Student: A histidine sits on one strand of this site, with isoleucine, leucine and charged side chains nearby. The target is a DUF1508 domain-containing protein from Pricia, and the design is a 68-residue minibinder.

Target sequence: MIKITQIDNGHQFEVQTQNGDTLLTSIAYMDKDKMDETIQNLLAVNANKNHFERRTNTEGKFIFSLKDDSGSTIGHSELYDSEAGMENGIKNLGKNLS

Starting binder: GLSPRERREADFRYRFYARAYRRIVRRSRSPRVRARALEKKELLLDFALDNPAMLEYARRRLREFAAQ

Structure prediction before any mutation:
Amino acid sequence: MIKITQIDNGHQFEVQTQNGDTLLTSIAYMDKDKMDETIQNLLAVNANKNHFERRTNTEGKFIFSLKDDSGSTIGHSELYDSEAGMENGIKNLGKNLS
Amino acid sequence: GLSPRERREADFRYRFYARAYRRIVRRSRSPRVRARALEKKELLLDFALDNPAMLEYARRRLREFAAQ
């Protein structure tokens, strides 16, 4: 489920589970039309060209970003305590976008 | 140097994450919590800005904000 949030002088969306757990938080957008275009492309048939970038922070926590085929970031996850948790988050994100 | 458009975008992202940082540190006086919050917001800023010069500008502004 996609939840759109109006923020001060900007726009943001989240992809959530049915229980309201956030799987992906978008980058902040200045332009609503750019955010809407990004959402449309994210849900499009050829969204499989998007890819994940996996990182760790200095405390060994795990985070992913979702990137489009131009390398621009669509959004990111929360921090996970384990690699397995992060990989499950990626799997759940795919289920909630299809 | 950044163009005026590039600076506006970098400023927008800096301000967004500076506000998010402030919301966290208003709720905690812990230096450890503040350091973790700053690190996370810098990581998210890095995700949001692909242009190295824009990222450098925005990171500097965020660190200056956090040091106040």

How do they meet?

Tutor: Every structure and outcome here is computed, and none comes from a binding measurement. On the binder's second helix, Leu44 and Phe47 rest against that histidine, target His76, while Lys40 pairs with target Glu78. On its first helix, Phe12 and Phe16 lie against target Ala28. Substitutions are always in the binder, and each variant is compared with the parent sequence, the best design so far.

Student: What does p.Tyr17Trp do?

Tutor: It brings a large predicted loss. Binder Tyr17, on the first helix, has no stable target contact, and with tryptophan the binder cannot be placed reliably, so contacts offer no explanation.

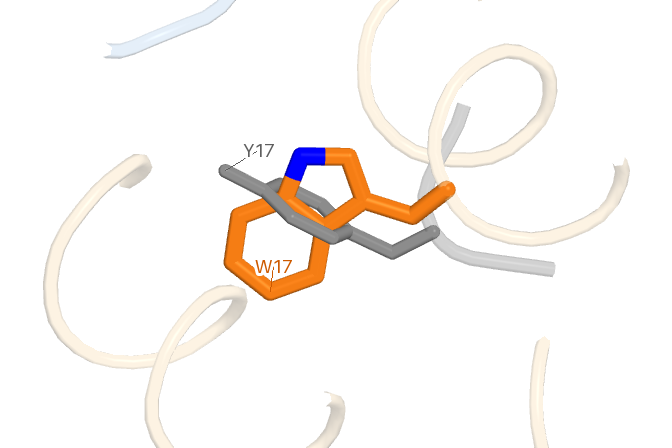
Close-up of p.Tyr17Trp, old side chain gray and new orange; target residues, blue in other close-ups, are too distant to appear. Only one of the repeated predictions is pictured each time, with dashes for its possible hydrogen bonds; the text goes by what most predictions agree on, which may be fewer bonds.

Student: And p.Leu44Gly, on the second helix?

Tutor: Predicted affinity increases, and this becomes the parent sequence. Leucine presses against target His76, whereas glycine only grazes it. Binder Phe16 gains contact with target Gly10, and binder Arg19 and Arg23 with target Ile7, although polar links to target Thr58 and Glu59 disappear. Glycine usually destabilizes helices, but removing bulk here may let the binder settle more snugly.

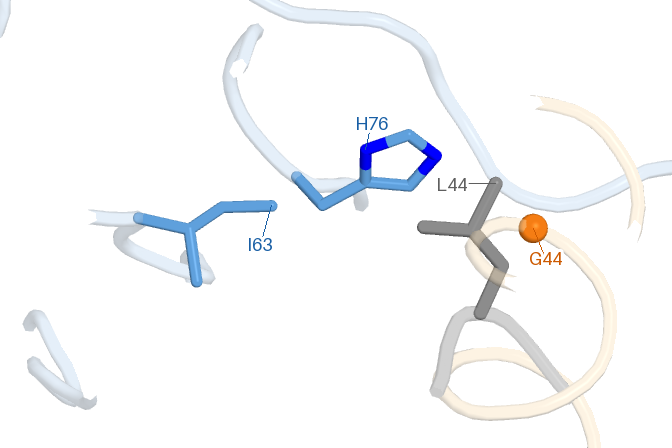
The p.Leu44Gly substitution beside target Ile63 and His76.

Student: What about p.Phe47Leu?

Tutor: Predicted affinity decreases sharply. The phenylalanine ring lies among target Arg55, Ile63, Ser65, Thr73 and His76. Leucine retains the backbone hydrogen bond to Thr73 but nestles against His76 alone. It is hydrophobic too, yet probably too small to cover this patch.

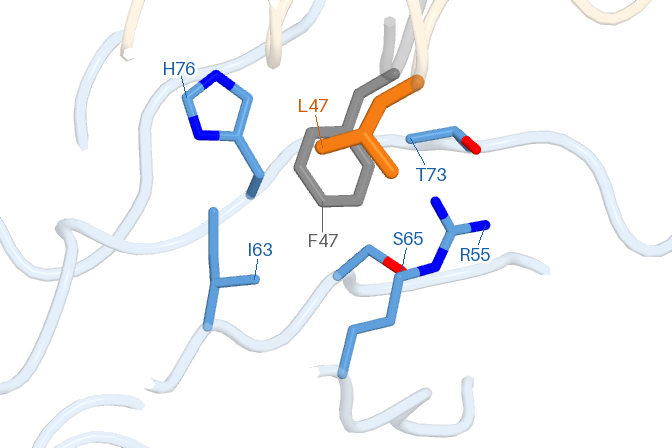
Target Arg55, Ile63, Ser65, Thr73 and His76 around p.Phe47Leu.

Student: How does p.Tyr17Trp + p.Val33Thr fare?

Tutor: It gives a predicted gain, and both substitutions join the parent sequence. Binder Tyr17 only skims target Gln12 and Ser26 through Ala28, while the broader tryptophan rests on Gln12. Binder position 33, on the second helix, makes no lasting contact either way, and binder Asp46 loses its salt bridge to target Arg55. Tryptophan's earlier loss comes without Gly44 or Thr33, so context seems to matter, and neither new substitution earns the credit alone.

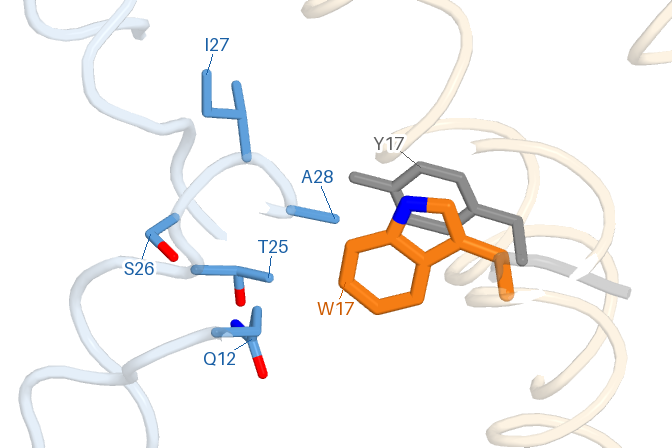
The p.Tyr17Trp substitution with target Gln12 and Thr25 through Ala28.

Student: What happens with p.Phe47Tyr?

Tutor: A large predicted loss follows. Tyrosine still meets target Arg55 and Ile63 but gives up Ser65, His76 and the backbone hydrogen bond to Thr73. The added hydroxyl may not fit without displacing the ring.

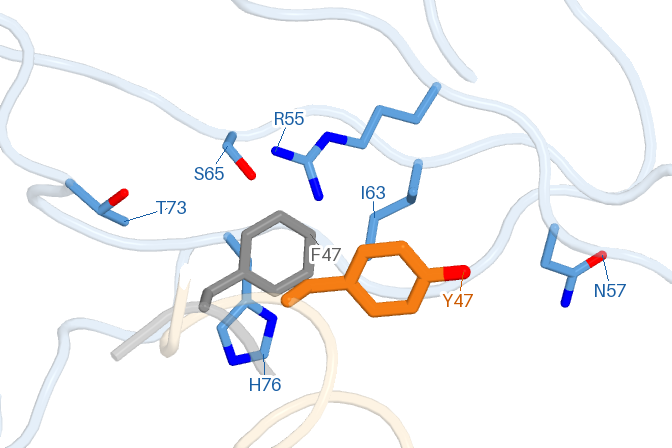
The p.Phe47Tyr substitution among target Arg55, Ile63, Ser65, Thr73 and His76.

Student: And p.Gly44Leu?

Tutor: Predicted affinity decreases greatly. Glycine just brushes target His76, and restoring leucine leaves no trustworthy model of the complex. This fits the idea that the binder sits better with little bulk here.

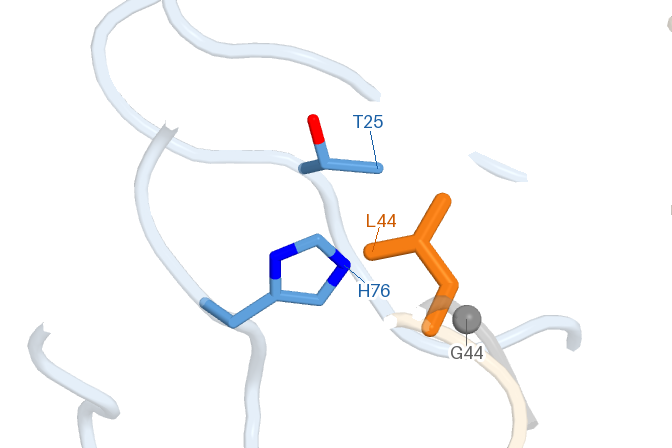
The p.Gly44Leu variant laid onto the parent's pose, near target Thr25 and His76.

Student: What comes of p.Phe12Ser + p.Glu39Arg?

Tutor: The predicted loss is large. In the parent sequence, Phe12 covers target Gly10, Ala28, Tyr29 and Met30, while second-helix Glu39 touches target Leu79 and sits near the like-charged Glu59. The variant's placement is uncertain. Losing the ring could outweigh any relief of repulsion, but the two effects cannot be separated.

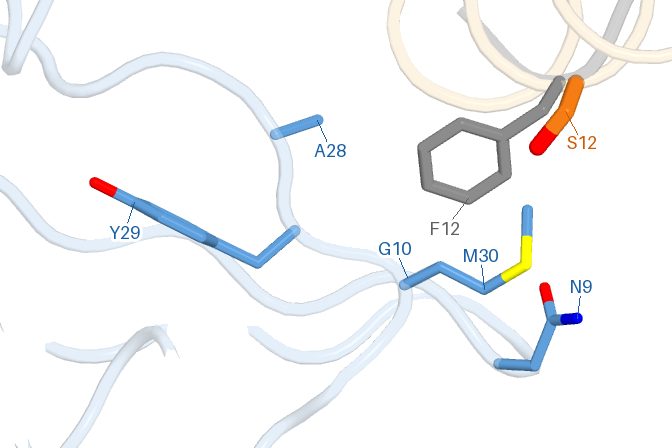
The p.Phe12Ser substitution overlaid on the parent's pose, with target Gly10, Ala28, Tyr29 and Met30.

Student: How about p.Phe16Tyr + p.Phe47Gly?

Tutor: Predicted affinity decreases. Binder Tyr16 keeps phenylalanine's contacts with target Ile7, Gly10, Gln12 and Ala28, but binder Gly47 vacates the ring's patch and scarcely reaches target Thr73. That vacancy is the likelier cause, although the contacts do not explain why this pair costs less than leucine or tyrosine at 47 alone.

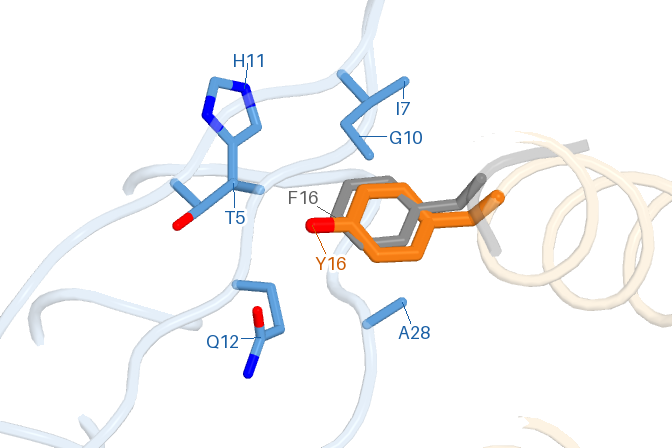
Target Ile7, Gly10, Gln12 and Ala28 around p.Phe16Tyr.

Student: What does p.Arg23Phe do on the first helix?

Tutor: It causes a large predicted loss. Arginine lies against target Ile7, while phenylalanine finds no steady partner, and binder Leu43 leaves target His76. Arginine's flexible hydrocarbon stem can presumably reach where a rigid ring cannot.

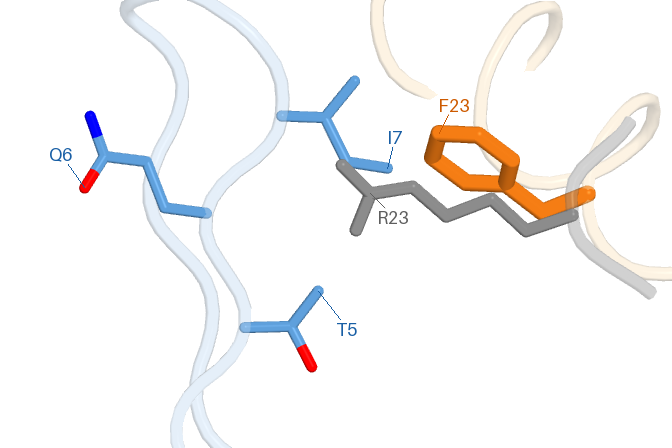
The p.Arg23Phe substitution near target Thr5, Gln6 and Ile7.

Student: And p.Trp17Leu + p.Phe47His?

Tutor: The result is a predicted loss. Binder Leu17 drops the contact with target Gln12. Binder His47 preserves the ring's contacts and adds a hydrogen bond to target Ser65. Burying a more polar ring may cost more than that bond returns, though either substitution could be responsible.

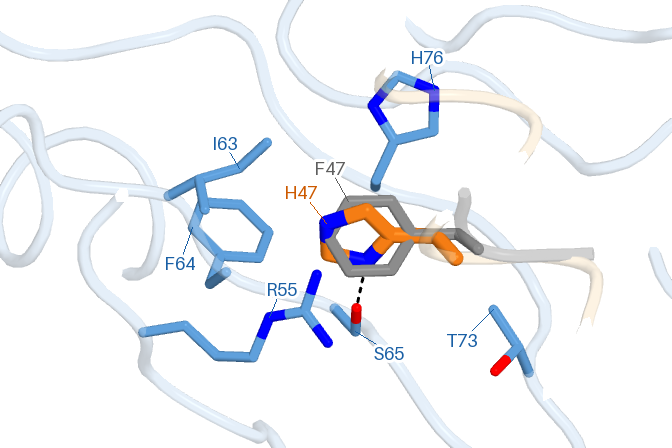
The p.Phe47His substitution among target Arg55, Ile63, Ser65, Thr73 and His76.

Student: What about p.Arg19Ala?

Tutor: Predicted affinity decreases steeply. This first-helix arginine both leans on target Ile7 and forms a salt bridge with target Asp8, in the adjoining loop. Alanine hardly reaches Ile7 and has no charge, so length and charge plausibly both matter.

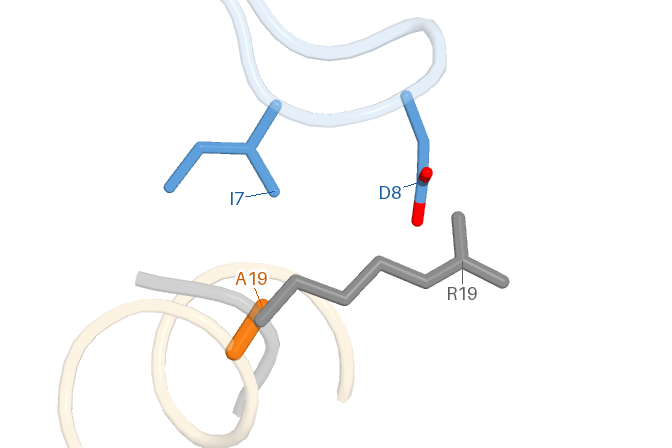
The p.Arg19Ala substitution beside target Ile7 and Asp8.

Student: How does p.Lys40Arg turn out?

Tutor: It produces a large predicted loss. Either side chain forms the salt bridge with target Glu78, but binder Trp17, Leu43 and Ala48 lose target Gln12, His76 and Ile27, respectively. Accommodating arginine's wider tip may shift the whole binder, even though the charge is conserved.

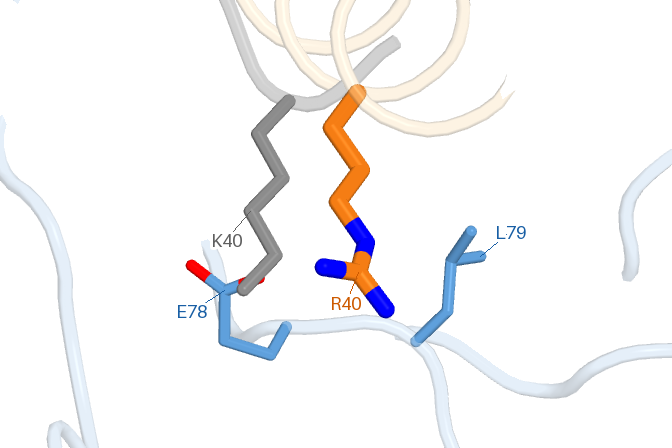
The p.Lys40Arg substitution next to target Glu78 and Leu79.

Student: And p.Leu43Tyr?

Tutor: Predicted affinity decreases by a wide margin. This second-helix leucine fits among target Ile63, His76 and Leu79. Tyrosine loses His76, and the first helix loses contacts through Trp17 and Arg23. New polar links form with target Asn57 and Asp81, but apparently do not make up for a poorer fit.

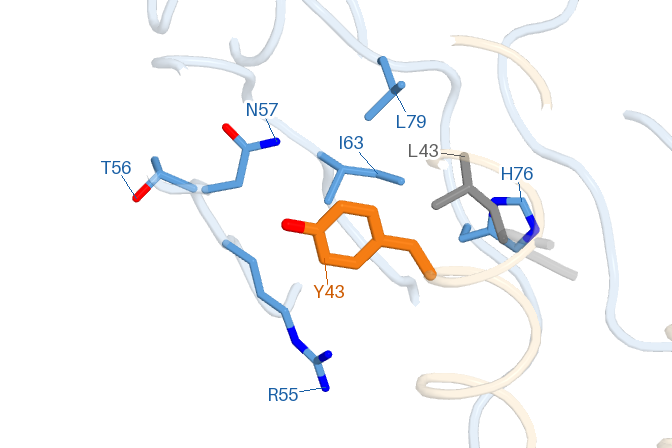
Target Asn57, Ile63, His76 and Leu79 around p.Leu43Tyr.

Student: What follows from p.Phe16Met + p.Arg19Lys?

Tutor: There is a large predicted loss. Binder Phe16 normally spans target Ile7, Gly10, Gln12 and Ala28, and binder Arg19 holds target Ile7 and Asp8. No dependable arrangement emerges for the variant. Keeping hydrophobicity and charge seems insufficient, though neither substitution can be singled out.

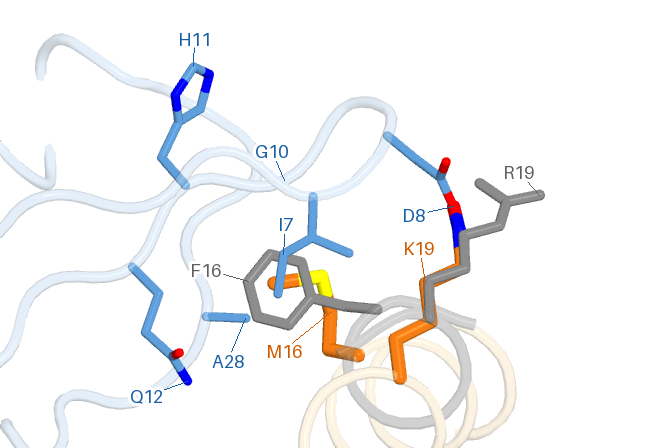
The p.Phe16Met + p.Arg19Lys variant laid onto the parent's pose, with target Ile7, Asp8, Gly10, Gln12 and Ala28.

Student: What about p.Arg19Tyr + p.Gly44Gln?

Tutor: Predicted affinity decreases. Binder Tyr19 touches target Ile7 and Asp8 but cannot form the salt bridge. Binder Gln44 lies against target Thr25 and His76, where glycine makes almost no contact. The missing charge, the added bulk or both may be the cause.

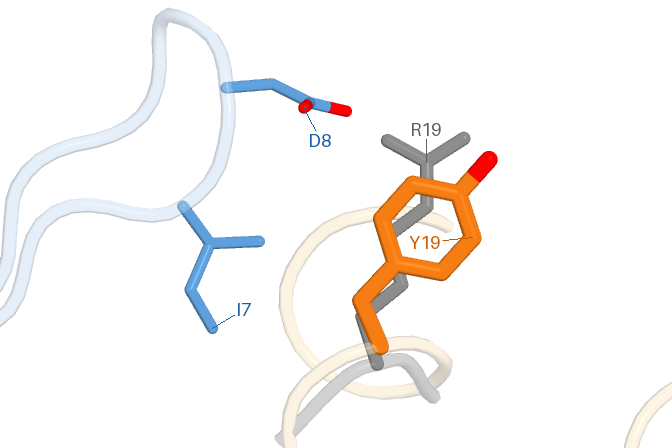
The p.Arg19Tyr substitution beside target Ile7 and Asp8.

Student: What does p.Trp17Thr do?

Tutor: Predicted affinity is essentially unchanged, and the parent sequence keeps tryptophan. Threonine loses target Gln12, while binder Asp46 regains its salt bridge with target Arg55 and binder Glu39 hydrogen bonds to target Asn57. These changes may offset one another, so the large ring appears dispensable.

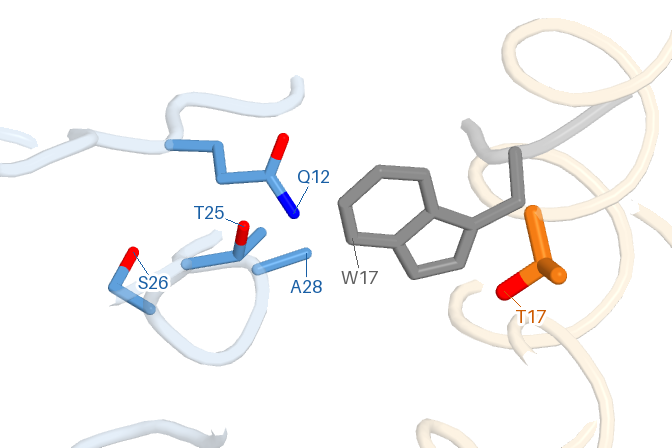
The p.Trp17Thr substitution with target Gln12, Thr25, Ser26 and Ala28.

Student: How does p.Phe12Trp + p.Leu43Ile fare?

Tutor: It yields a predicted loss. Binder Trp12 keeps phenylalanine's partners and adds a hydrogen bond to target Asn9, while binder Ile43 still meets target Ile63, His76 and Leu79. The contacts leave this result unexplained.

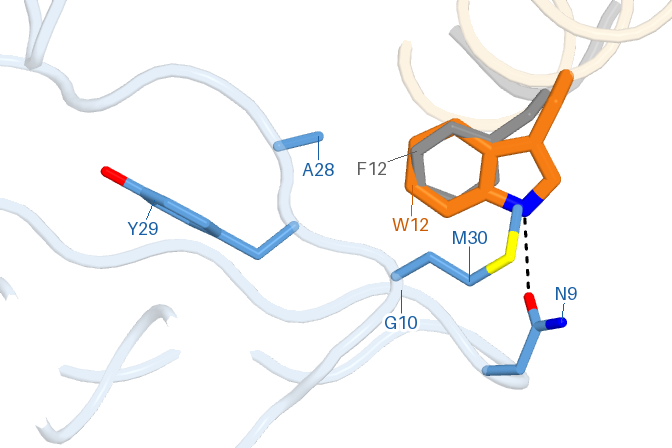
Target Asn9, Gly10, Ala28, Tyr29 and Met30 around p.Phe12Trp.

Student: And p.Phe16Tyr + p.Leu43Gln?

Tutor: Predicted affinity decreases sharply, and the modelled complex is too uncertain to read. Both substitutions add polarity against nonpolar target side chains: Ile7 and Ala28 for binder position 16, Ile63 and Leu79 for position 43. That mismatch is a plausible cause, but neither substitution appears alone.

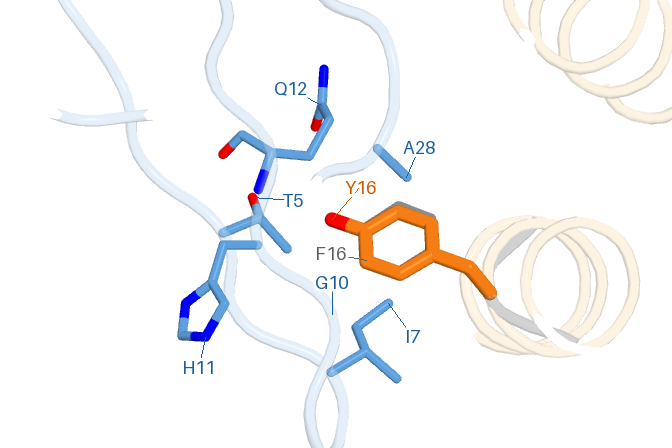
The p.Phe16Tyr substitution overlaid on the parent's pose, near target Ile7, Gly10, Gln12 and Ala28.

Student: What happens with p.Arg13His?

Tutor: Predicted affinity increases, and the parent sequence takes on His13. This first-helix position trades arginine's hydrogen bond to the backbone of target Ala28 for packing against that residue. Binder Trp17 also reaches Ala28 and binder Phe16 adds target His11, although binder Phe47 loses its backbone hydrogen bond to target Thr73. The compact ring may let the first helix sit closer.

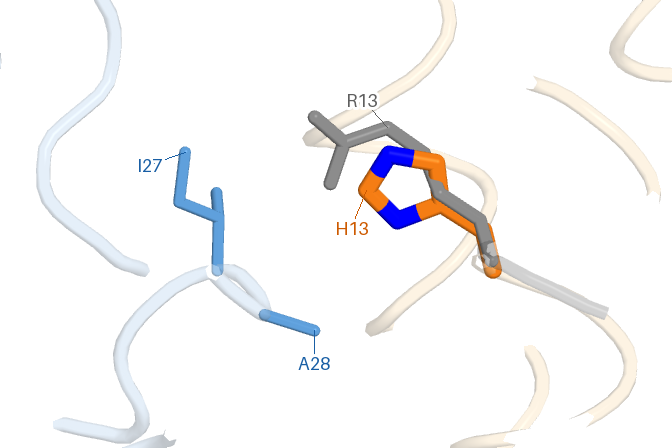
The p.Arg13His substitution beside target Ile27 and Ala28.

Student: Which design is best overall?

Tutor: The one carrying p.Arg13His + p.Tyr17Trp + p.Val33Thr + p.Leu44Gly. It shows a large predicted gain over the start, and its interface is modelled with confidence.

Final binder: GLSPRERREADFHYRFWARAYRRIVRRSRSPRTRARALEKKELGLDFALDNPAMLEYARRRLREFAAQ

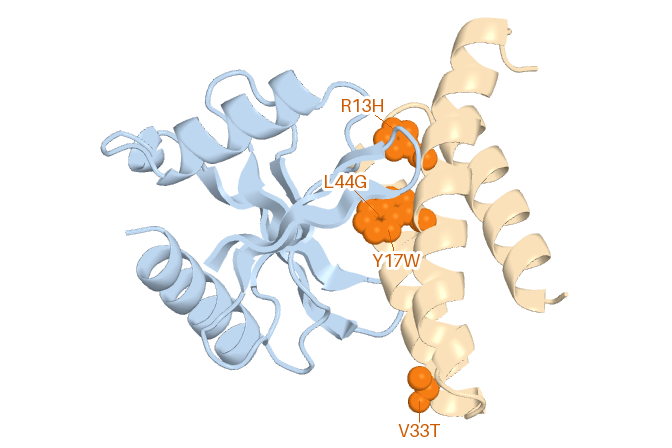
The whole final complex, target pale blue and binder pale orange, with side chains that differ from the start as orange spheres.

Student: So what does this target want from a binder?

Tutor: On the binder's first helix, the predictions favor phenylalanines at 12 and 16 over target Gly10 and Ala28, though the evidence comes from paired substitutions. They also favor a compact histidine at 13 and long arginines at 19 and 23 along target Ile7, with Arg19 pairing with target Asp8. Binder position 17 accepts threonine about as well as tryptophan.

On the second helix, they favor Phe47 across target Arg55, Ile63, Ser65 and His76, Leu43 against target Ile63 and His76, glycine at 44, and Lys40 opposite target Glu78. They argue against bulk at binder position 44, a smaller or more polar replacement for Phe47, tyrosine at 43 and arginine at 40. Overall, they appear to reward a close fit of both helices more than extra hydrogen bonds.